# Reading a minibinder's interface with peptide deformylase

The binder covers an extended stretch of peptide deformylase from an unclassified Candidatus Margulisiibacteriota bacterium. The surface runs from a patch of loop and strand, where nonpolar side chains sit among charged ones, to a cleft lined by glycine-bearing loops and a helix. The 65-residue binder lays its first and third helices against this surface and extends its C-terminal tail into the cleft.

Target sequence: MTRLHIVPQEDPLIRKKSKAIDRITPELKSLAKDMLETMYSASGVGLAAVQVGFLQRMVVIDVSENRNEPLVLINPRIVSSSGKVPSKEGCLSVQGIEGVVARKERVVVKARNIDNVAITFEADGLFAICLQHEIDHLEGVLFIDRLIDSQHEQKQ

Starting binder: GEDEENYDLEEILSFAEYYLRQGNIRLYILNMKLFQAAKEGDYKEAKKVKKEIIEELKKVPVYVL

Predicted starting complex, target first:
């Protein structure tokens, strides 16, 4: 299986807004599988399609302890949120930087799954944090854009 | 000047509560000290405590998201 190349922060592609997915094609399903394999091999808990060079609104996530509960989300959007928690994050596209960002504690997400079924769910904990991180990628937003002054040294 | 840094007091309290729930007592204590210093306008102390928080955060695991 092919391990996809990770788009780095200096590549302007990572800053582009991803396009909505209108149809779930066999090629999209193959991409989702390749994204999951890439995520697992890199020890990430999430990955957005733009991070592997595809400007499509798809993310893959597995926050399970056993790394055996993959989730594919298509056109995900946060429809409500509450709370505020610190999150110490790294990103496969941002090498050499870790930092603390503020995230919503709970989110409600609407999406379609890989079988084109509409789903709505509430998340908290690492799952909520991961969802927010990956959805930001679809908007060209990196976690380094959200670093918290009280928990991080300011850059000049 | 950092004497007027944007210290979001509600945010700092939310972080302190989170660290307490997670059992990280040192980060809870440090964030409460930061809250107190920022609330009182003691920005020299706030900067000192901020450096302690940053150092303590090196011990916190990172999630590669």
């Amino acid at each position: 299986m092919t391990r996809l190349h990770i788009v780095p922060q200096e590549d302007p592609l990572i800053r582009k807004k991803s396009k909505a997915i209108d149809r779930i094609t066999p090629e999209l399903k193959s991409l989702a599988k390749d994204m999951l394999e890439t995520m697992y091999s890199a020890s990430g808990v999430g990955l957005a399609a733009v991070q592997v060079g595809f400007l499509q609104r798809m993310v893959v996530i597995d926050v399970s302890e056993n790394r055996n509960e993959p989730l594919v989300l298509i056109n995900p959007r946060i429809v409500s949120s509450s709370g505020k928690v610190p999150s110490k994050e790294g990103c496969l596209s941002v090498q050499g930087i870790e930092g603390v960002v503020a995230r919503k504690e709970r989110v409600v997400v609407k999406a379609r799954n890989i079988d084109n079924v509409a789903i709505t769910f509430e998340a908290d904990g690492l799952f909520a944090i991961c969802l927010q991180h990956e959805i930001d990628h679809l908007e060209g937003v990196l976690f380094i854009d959200r670093l918290i002054d009280s928990q991080h040294e300011q850059k000049q | 000047g950092e004497d007027e840094e944007n210290y979001d007091l509600e945010e700092i309290l939310s972080f302190a509560e989170y660290y307490l729930r997670q059992g990280n007592i040192r980060l809870y204590i440090l964030n409460m000290k930061l809250f107190q210093a920022a609330k009182e306008g003691d920005y020299k102390e706030a900067k000192k405590v901020k450096k302690e928080i940053i150092e303590e955060l090196k011990k916190v695991p990172v999630y590669v998201l």

None of these binders has been made or assayed, so every structure and outcome is a prediction. Each trial is compared with the parent sequence, the best design up to that point.

## Trial 1: L57R and V64I

Binder L57, in helix 3, touches target V100 and Q151 and hydrogen-bonds through its backbone to K88. Tail residue V64 lies against target G44, C91 and L92. Together the changes are expected to enhance affinity, and both enter the parent sequence.

R57 trades Q151 for a salt bridge to target D149, while I64 trades C91 for G90. Charge pairing or fuller packing could outweigh the few contacts lost elsewhere, but neither change is tested alone.

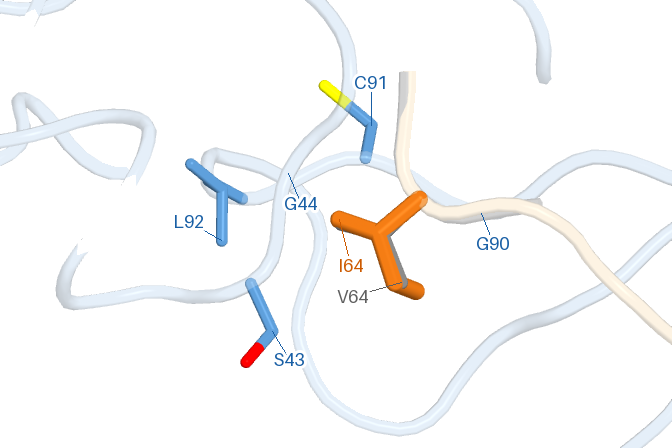
V64I beside target G44, G90, C91 and L92, with the old side chain gray, the new one orange and target residues blue. These views use one predicted model apiece and draw its polar contacts as dashes; the text counts only contacts that most of the models share.

## Trial 2: Y18D and Y63F

Binder Y18, in helix 1, rests on target V85 and P86. In the tail, Y63 touches target L126 and pairs backbones with G90. The combination is predicted to be harmful and is dropped.

Both positions keep their partners, and F63 adds a backbone bond to target K88. The contacts do not explain the loss, though aspartate is plausibly a poor cover for a nonpolar patch.

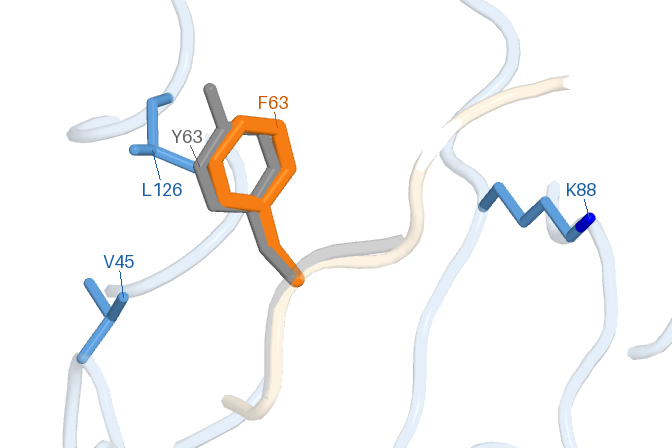
Y63F near target V45, K88 and L126.

## Trial 3: Y63I

The same binder tyrosine, beside target L126 and G90, now changes alone. Isoleucine is predicted to be helpful and is carried forward.

I63 retains those contacts, reaches target V45 and adds the backbone bond to K88. Its branched side chain favors an extended backbone, which may suit this strand-like pairing.

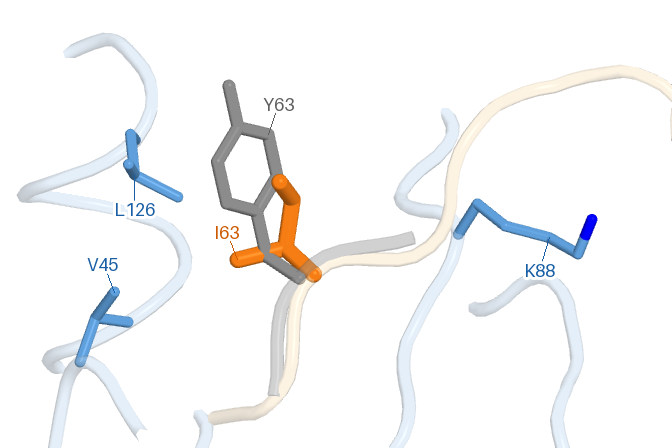
Y63I with target V45, K88 and L126.

## Trial 4: S14A

Binder S14, in helix 1, hydrogen-bonds to the backbone of target K84. The change is predicted to be harmless but brings no gain, so serine stays.

Alanine only grazes K84, suggesting that this bond contributes little.

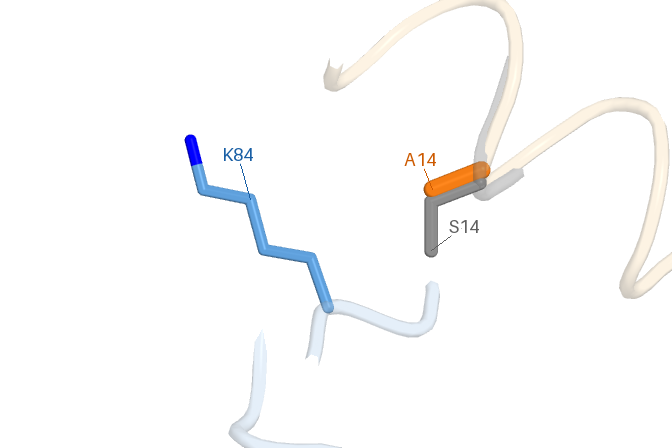
S14A next to target K84.

## Trial 5: F15P

From helix 1, binder F15 spans target K84, V85, P86 and I148. Proline is expected to reduce affinity sharply and is rejected.

Only the P86 contact survives. Losing the broad ring probably costs packing, and proline may also distort the helix.

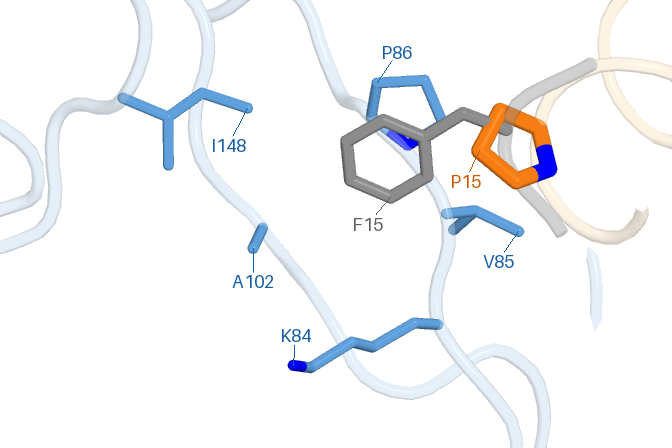
F15P facing target K84, V85, P86 and I148.

## Trial 6: E11Y and Y18F

Binder E11, in helix 1, lies along target K84 and forms a salt bridge with it, while Y18 covers target V85 and P86. This pair is predicted to be very harmful, and the parent sequence stands.

F18 keeps both partners. Y11 still touches K84 but lacks the charge, and the binder's S14–K84 bond and I63–V45 contact disappear. The salt bridge is the likelier cause, though the changes are not separated.

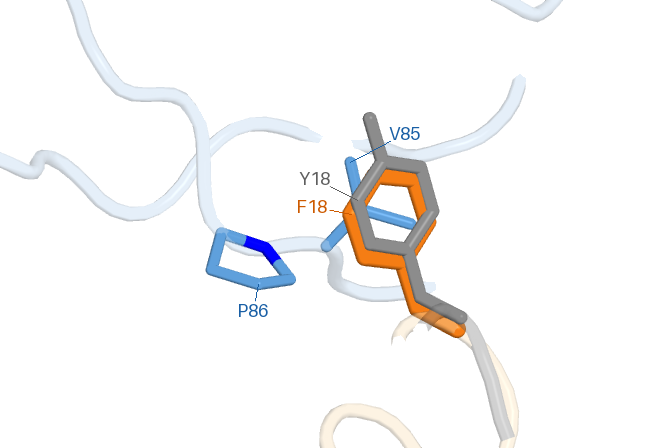
Y18F over target V85 and P86.

## Trial 7: R26E and V62P

Binder R26, in helix 2, makes no lasting contact with the target. V62, in the tail, meets target K88, E89 and E98. The pair is expected to enhance affinity, and both changes are kept.

P62 has the same partners, E26 has none, and binder K58 loses a backbone bond to target K88, so contacts do not explain the gain. Proline may hold the tail near its bound shape, but the charge reversal could also contribute.

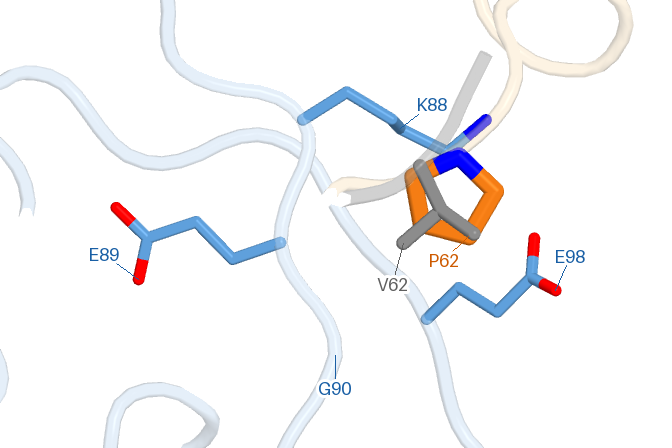
V62P among target K88, E89, G90 and E98.

## Trial 8: E11F

Binder E11, the salt-bridge partner of target K84, is this time replaced by itself. A large reduction in affinity is expected, and glutamate is retained.

F11 touches target K84 and A102, but the salt bridge and binder S14's hydrogen bond are gone. Since S14A is tolerated, the missing charge is the better explanation, and it fits trial 6 too.

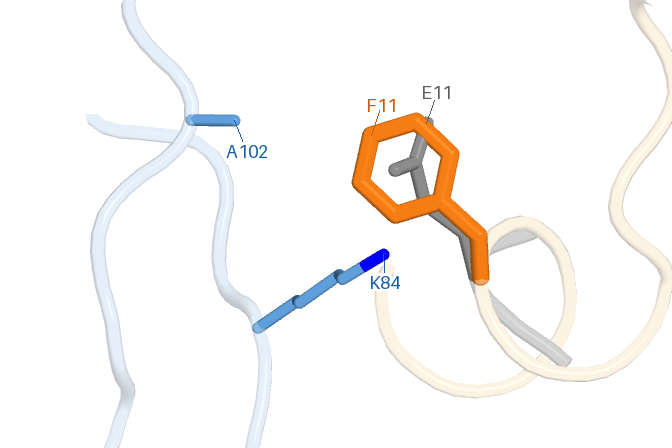
E11F beside target K84 and A102.

## Trial 9: I64Y

Binder I64 touches target G90 and L92 and pairs backbones with V45. Tyrosine is predicted to be harmless, with no advantage, and is not adopted.

Y64 preserves the pairing, swaps L92 for C91 and hydrogen-bonds to target E98 and K155. These bonds may merely replace ones to water.

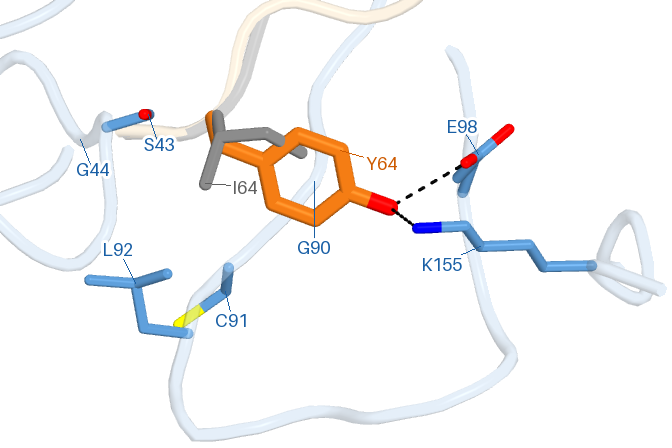
I64Y with target G90, C91, L92, E98 and K155.

## Trial 10: F15L and V60G

Binder F15 reaches from target K84 to I148, and V60, early in the tail, rests against target K88 and bonds to it through the backbone. The changes are predicted to be strongly harmful and are discarded.

L15 reaches only V85 and P86, G60 keeps only its backbone bond, and neighboring helix 1 contacts loosen. Thinner packing and a more flexible tail could both be responsible.

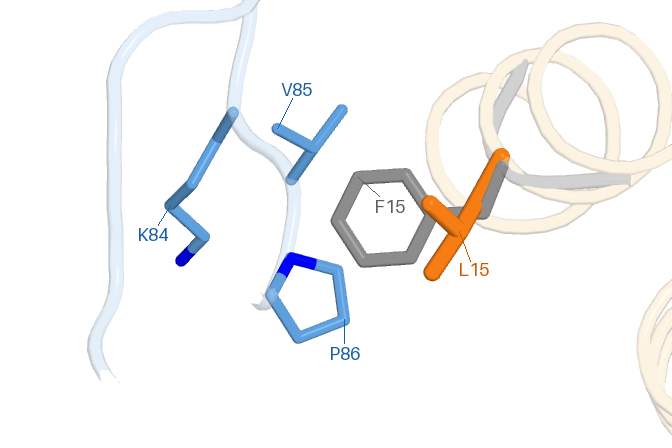
F15L near target K84, V85 and P86, with the old binder overlaid on the new pose.

## Trial 11: K51R

Binder K51, in helix 3, has no persistent partner on the target. The swap is predicted to be harmless, and without a gain lysine remains.

Arginine keeps the charge and finds no partner either, which probably explains the indifference.

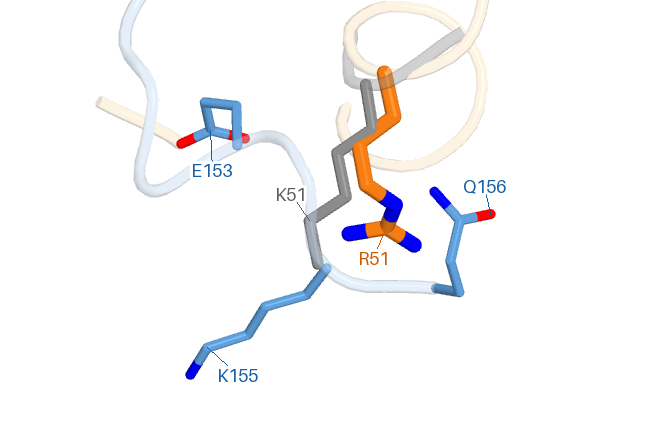
K51R and target E153, K155 and Q156.

## Trial 12: F15H and Y19G

Binder F15 and Y19, a helical turn apart, share target P86, with F15 also touching K84, V85 and I148. Affinity is expected to fall steeply, so neither change is kept.

H15 holds only V85 and P86, and G19 loses touch with the target. A smaller, more polar ring likely covers the patch poorly, and glycine may weaken the helix.

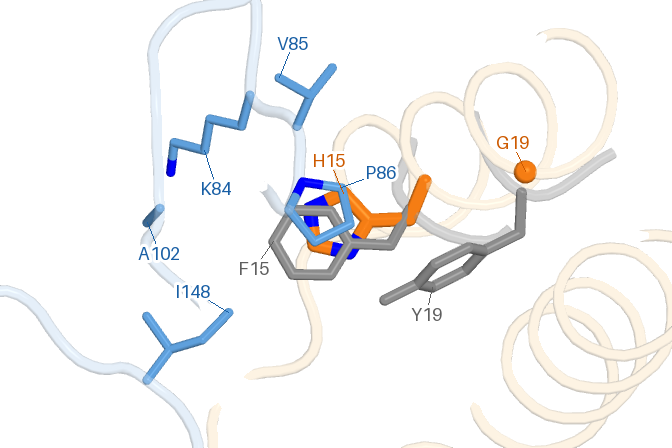
F15H and Y19G opposite target K84, V85, P86 and I148.

## Trial 13: E2F and F15M

Binder E2, in the N-terminal loop, has no regular target contact, whereas F15 covers the patch around target P86. The prediction is that the pair is very harmful, and it is set aside.

F2 gains no partner, and M15 touches only P86. Though not isolated here, position 15 is suspect, since every replacement tried loses target K84 and I148.

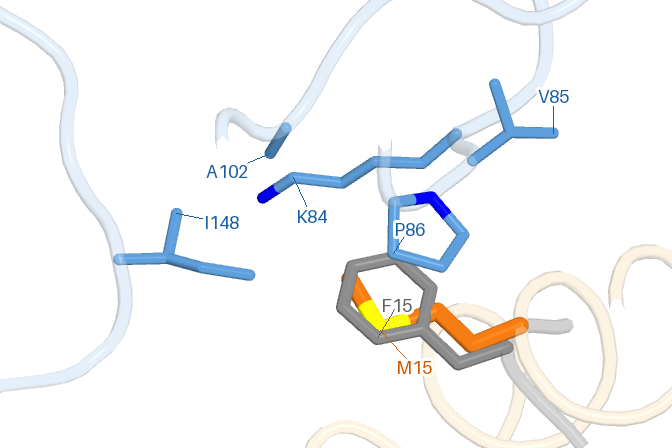
F15M with target K84, V85, P86 and I148.

## Trial 14: P62V and L65Q

Binder P62 meets target K88, E89 and E98. The terminal L65 sits among target V45, E89, C130 and H133 and pairs backbones with G90. The changes are expected to reduce affinity and are not retained.

V62 loses K88, and Q65 touches only G90. The tail's pairing slips, with binder I64 bonding to target G90 instead of V45. Polar glutamine probably suits the pocket badly, although removing the proline may add to the cost.

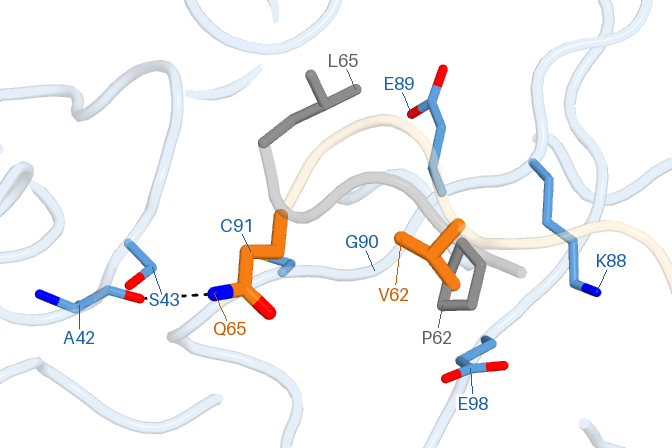
L65Q and P62V around target K88, E89, G90 and E98.

## Trial 15: V60E and P62N

Binder V60 and P62 both lean on target K88, and P62 also touches E89 and E98. Predicted to be harmful, this pair leaves the parent sequence in place.

E60 keeps its backbone bond but loses its side-chain contact with K88 and forms no salt bridge, while N62 loses E89. The tail seems to prefer compact nonpolar residues at one or both positions.

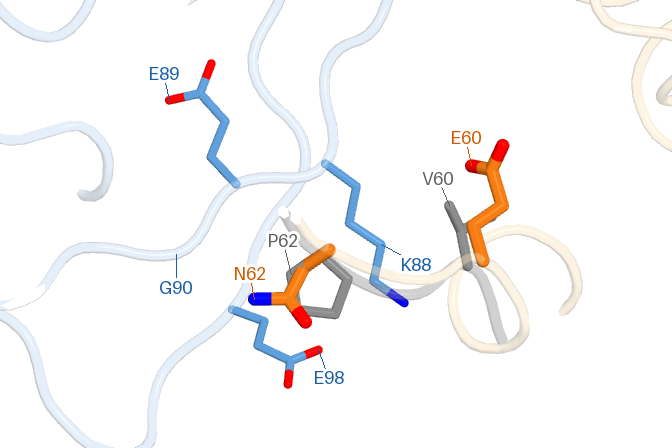
P62N and V60E alongside target K88, E89, G90 and E98.

## Trial 16: Y18R and R21A

In helix 1, binder Y18 covers target V85 and P86, and R21 forms a salt bridge with target E105. These changes are expected to reduce affinity and are dropped.

R18 keeps both contacts, but A21 has none. The lost bridge, or a charge over the nonpolar patch, could account for the decline.

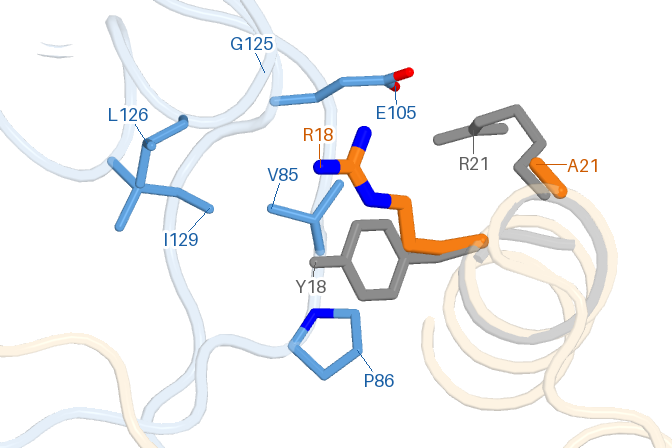
Y18R and R21A near target V85, P86 and E105.

## What this target wants from a binder

The best design comes from trial 7. It carries R26E, L57R, V62P, Y63I and V64I, has a confidently modelled interface and is predicted to bind far better than the starting binder.

Final binder: GEDEENYDLEEILSFAEYYLRQGNIELYILNMKLFQAAKEGDYKEAKKVKKEIIEERKKVPPIIL

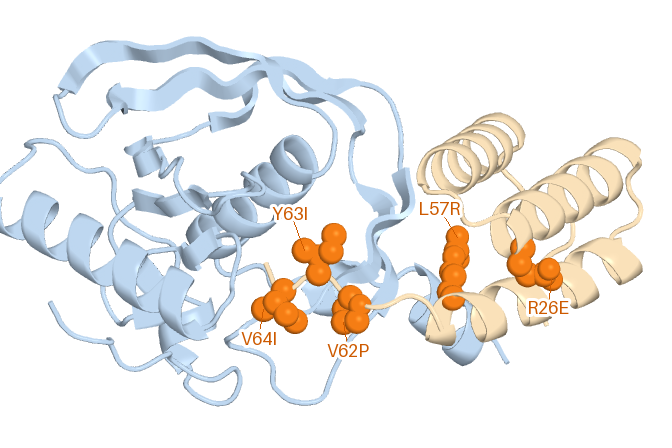
The final complex, with the target pale blue, the binder pale orange and side chains that differ from the start as orange spheres.

On helix 1, the predictions favor an acid at binder position 11 facing target K84, and phenylalanine at 15 spanning target V85, P86 and I148. With less certainty, they favor binder tyrosines at 18 and 19 over target P86, R21 opposite target E105 and, on helix 3, R57 opposite target D149.

In the tail, they favor an extended backbone paired with target V45, K88 and G90. The preferred binder side chains are nonpolar: valine at 60, proline at 62, isoleucine at 63 and leucine at 65, in the pocket by target C130 and H133. Position 64 accepts isoleucine or tyrosine, and positions 14 and 51 tolerate the conservative swaps tried.

The predictions argue against trading the charge at binder position 11 for an aromatic ring and against shrinking F15. More tentatively, they disfavor a charge at 18, glycine at 19 or 60, and polar side chains at 60, 62 or 65.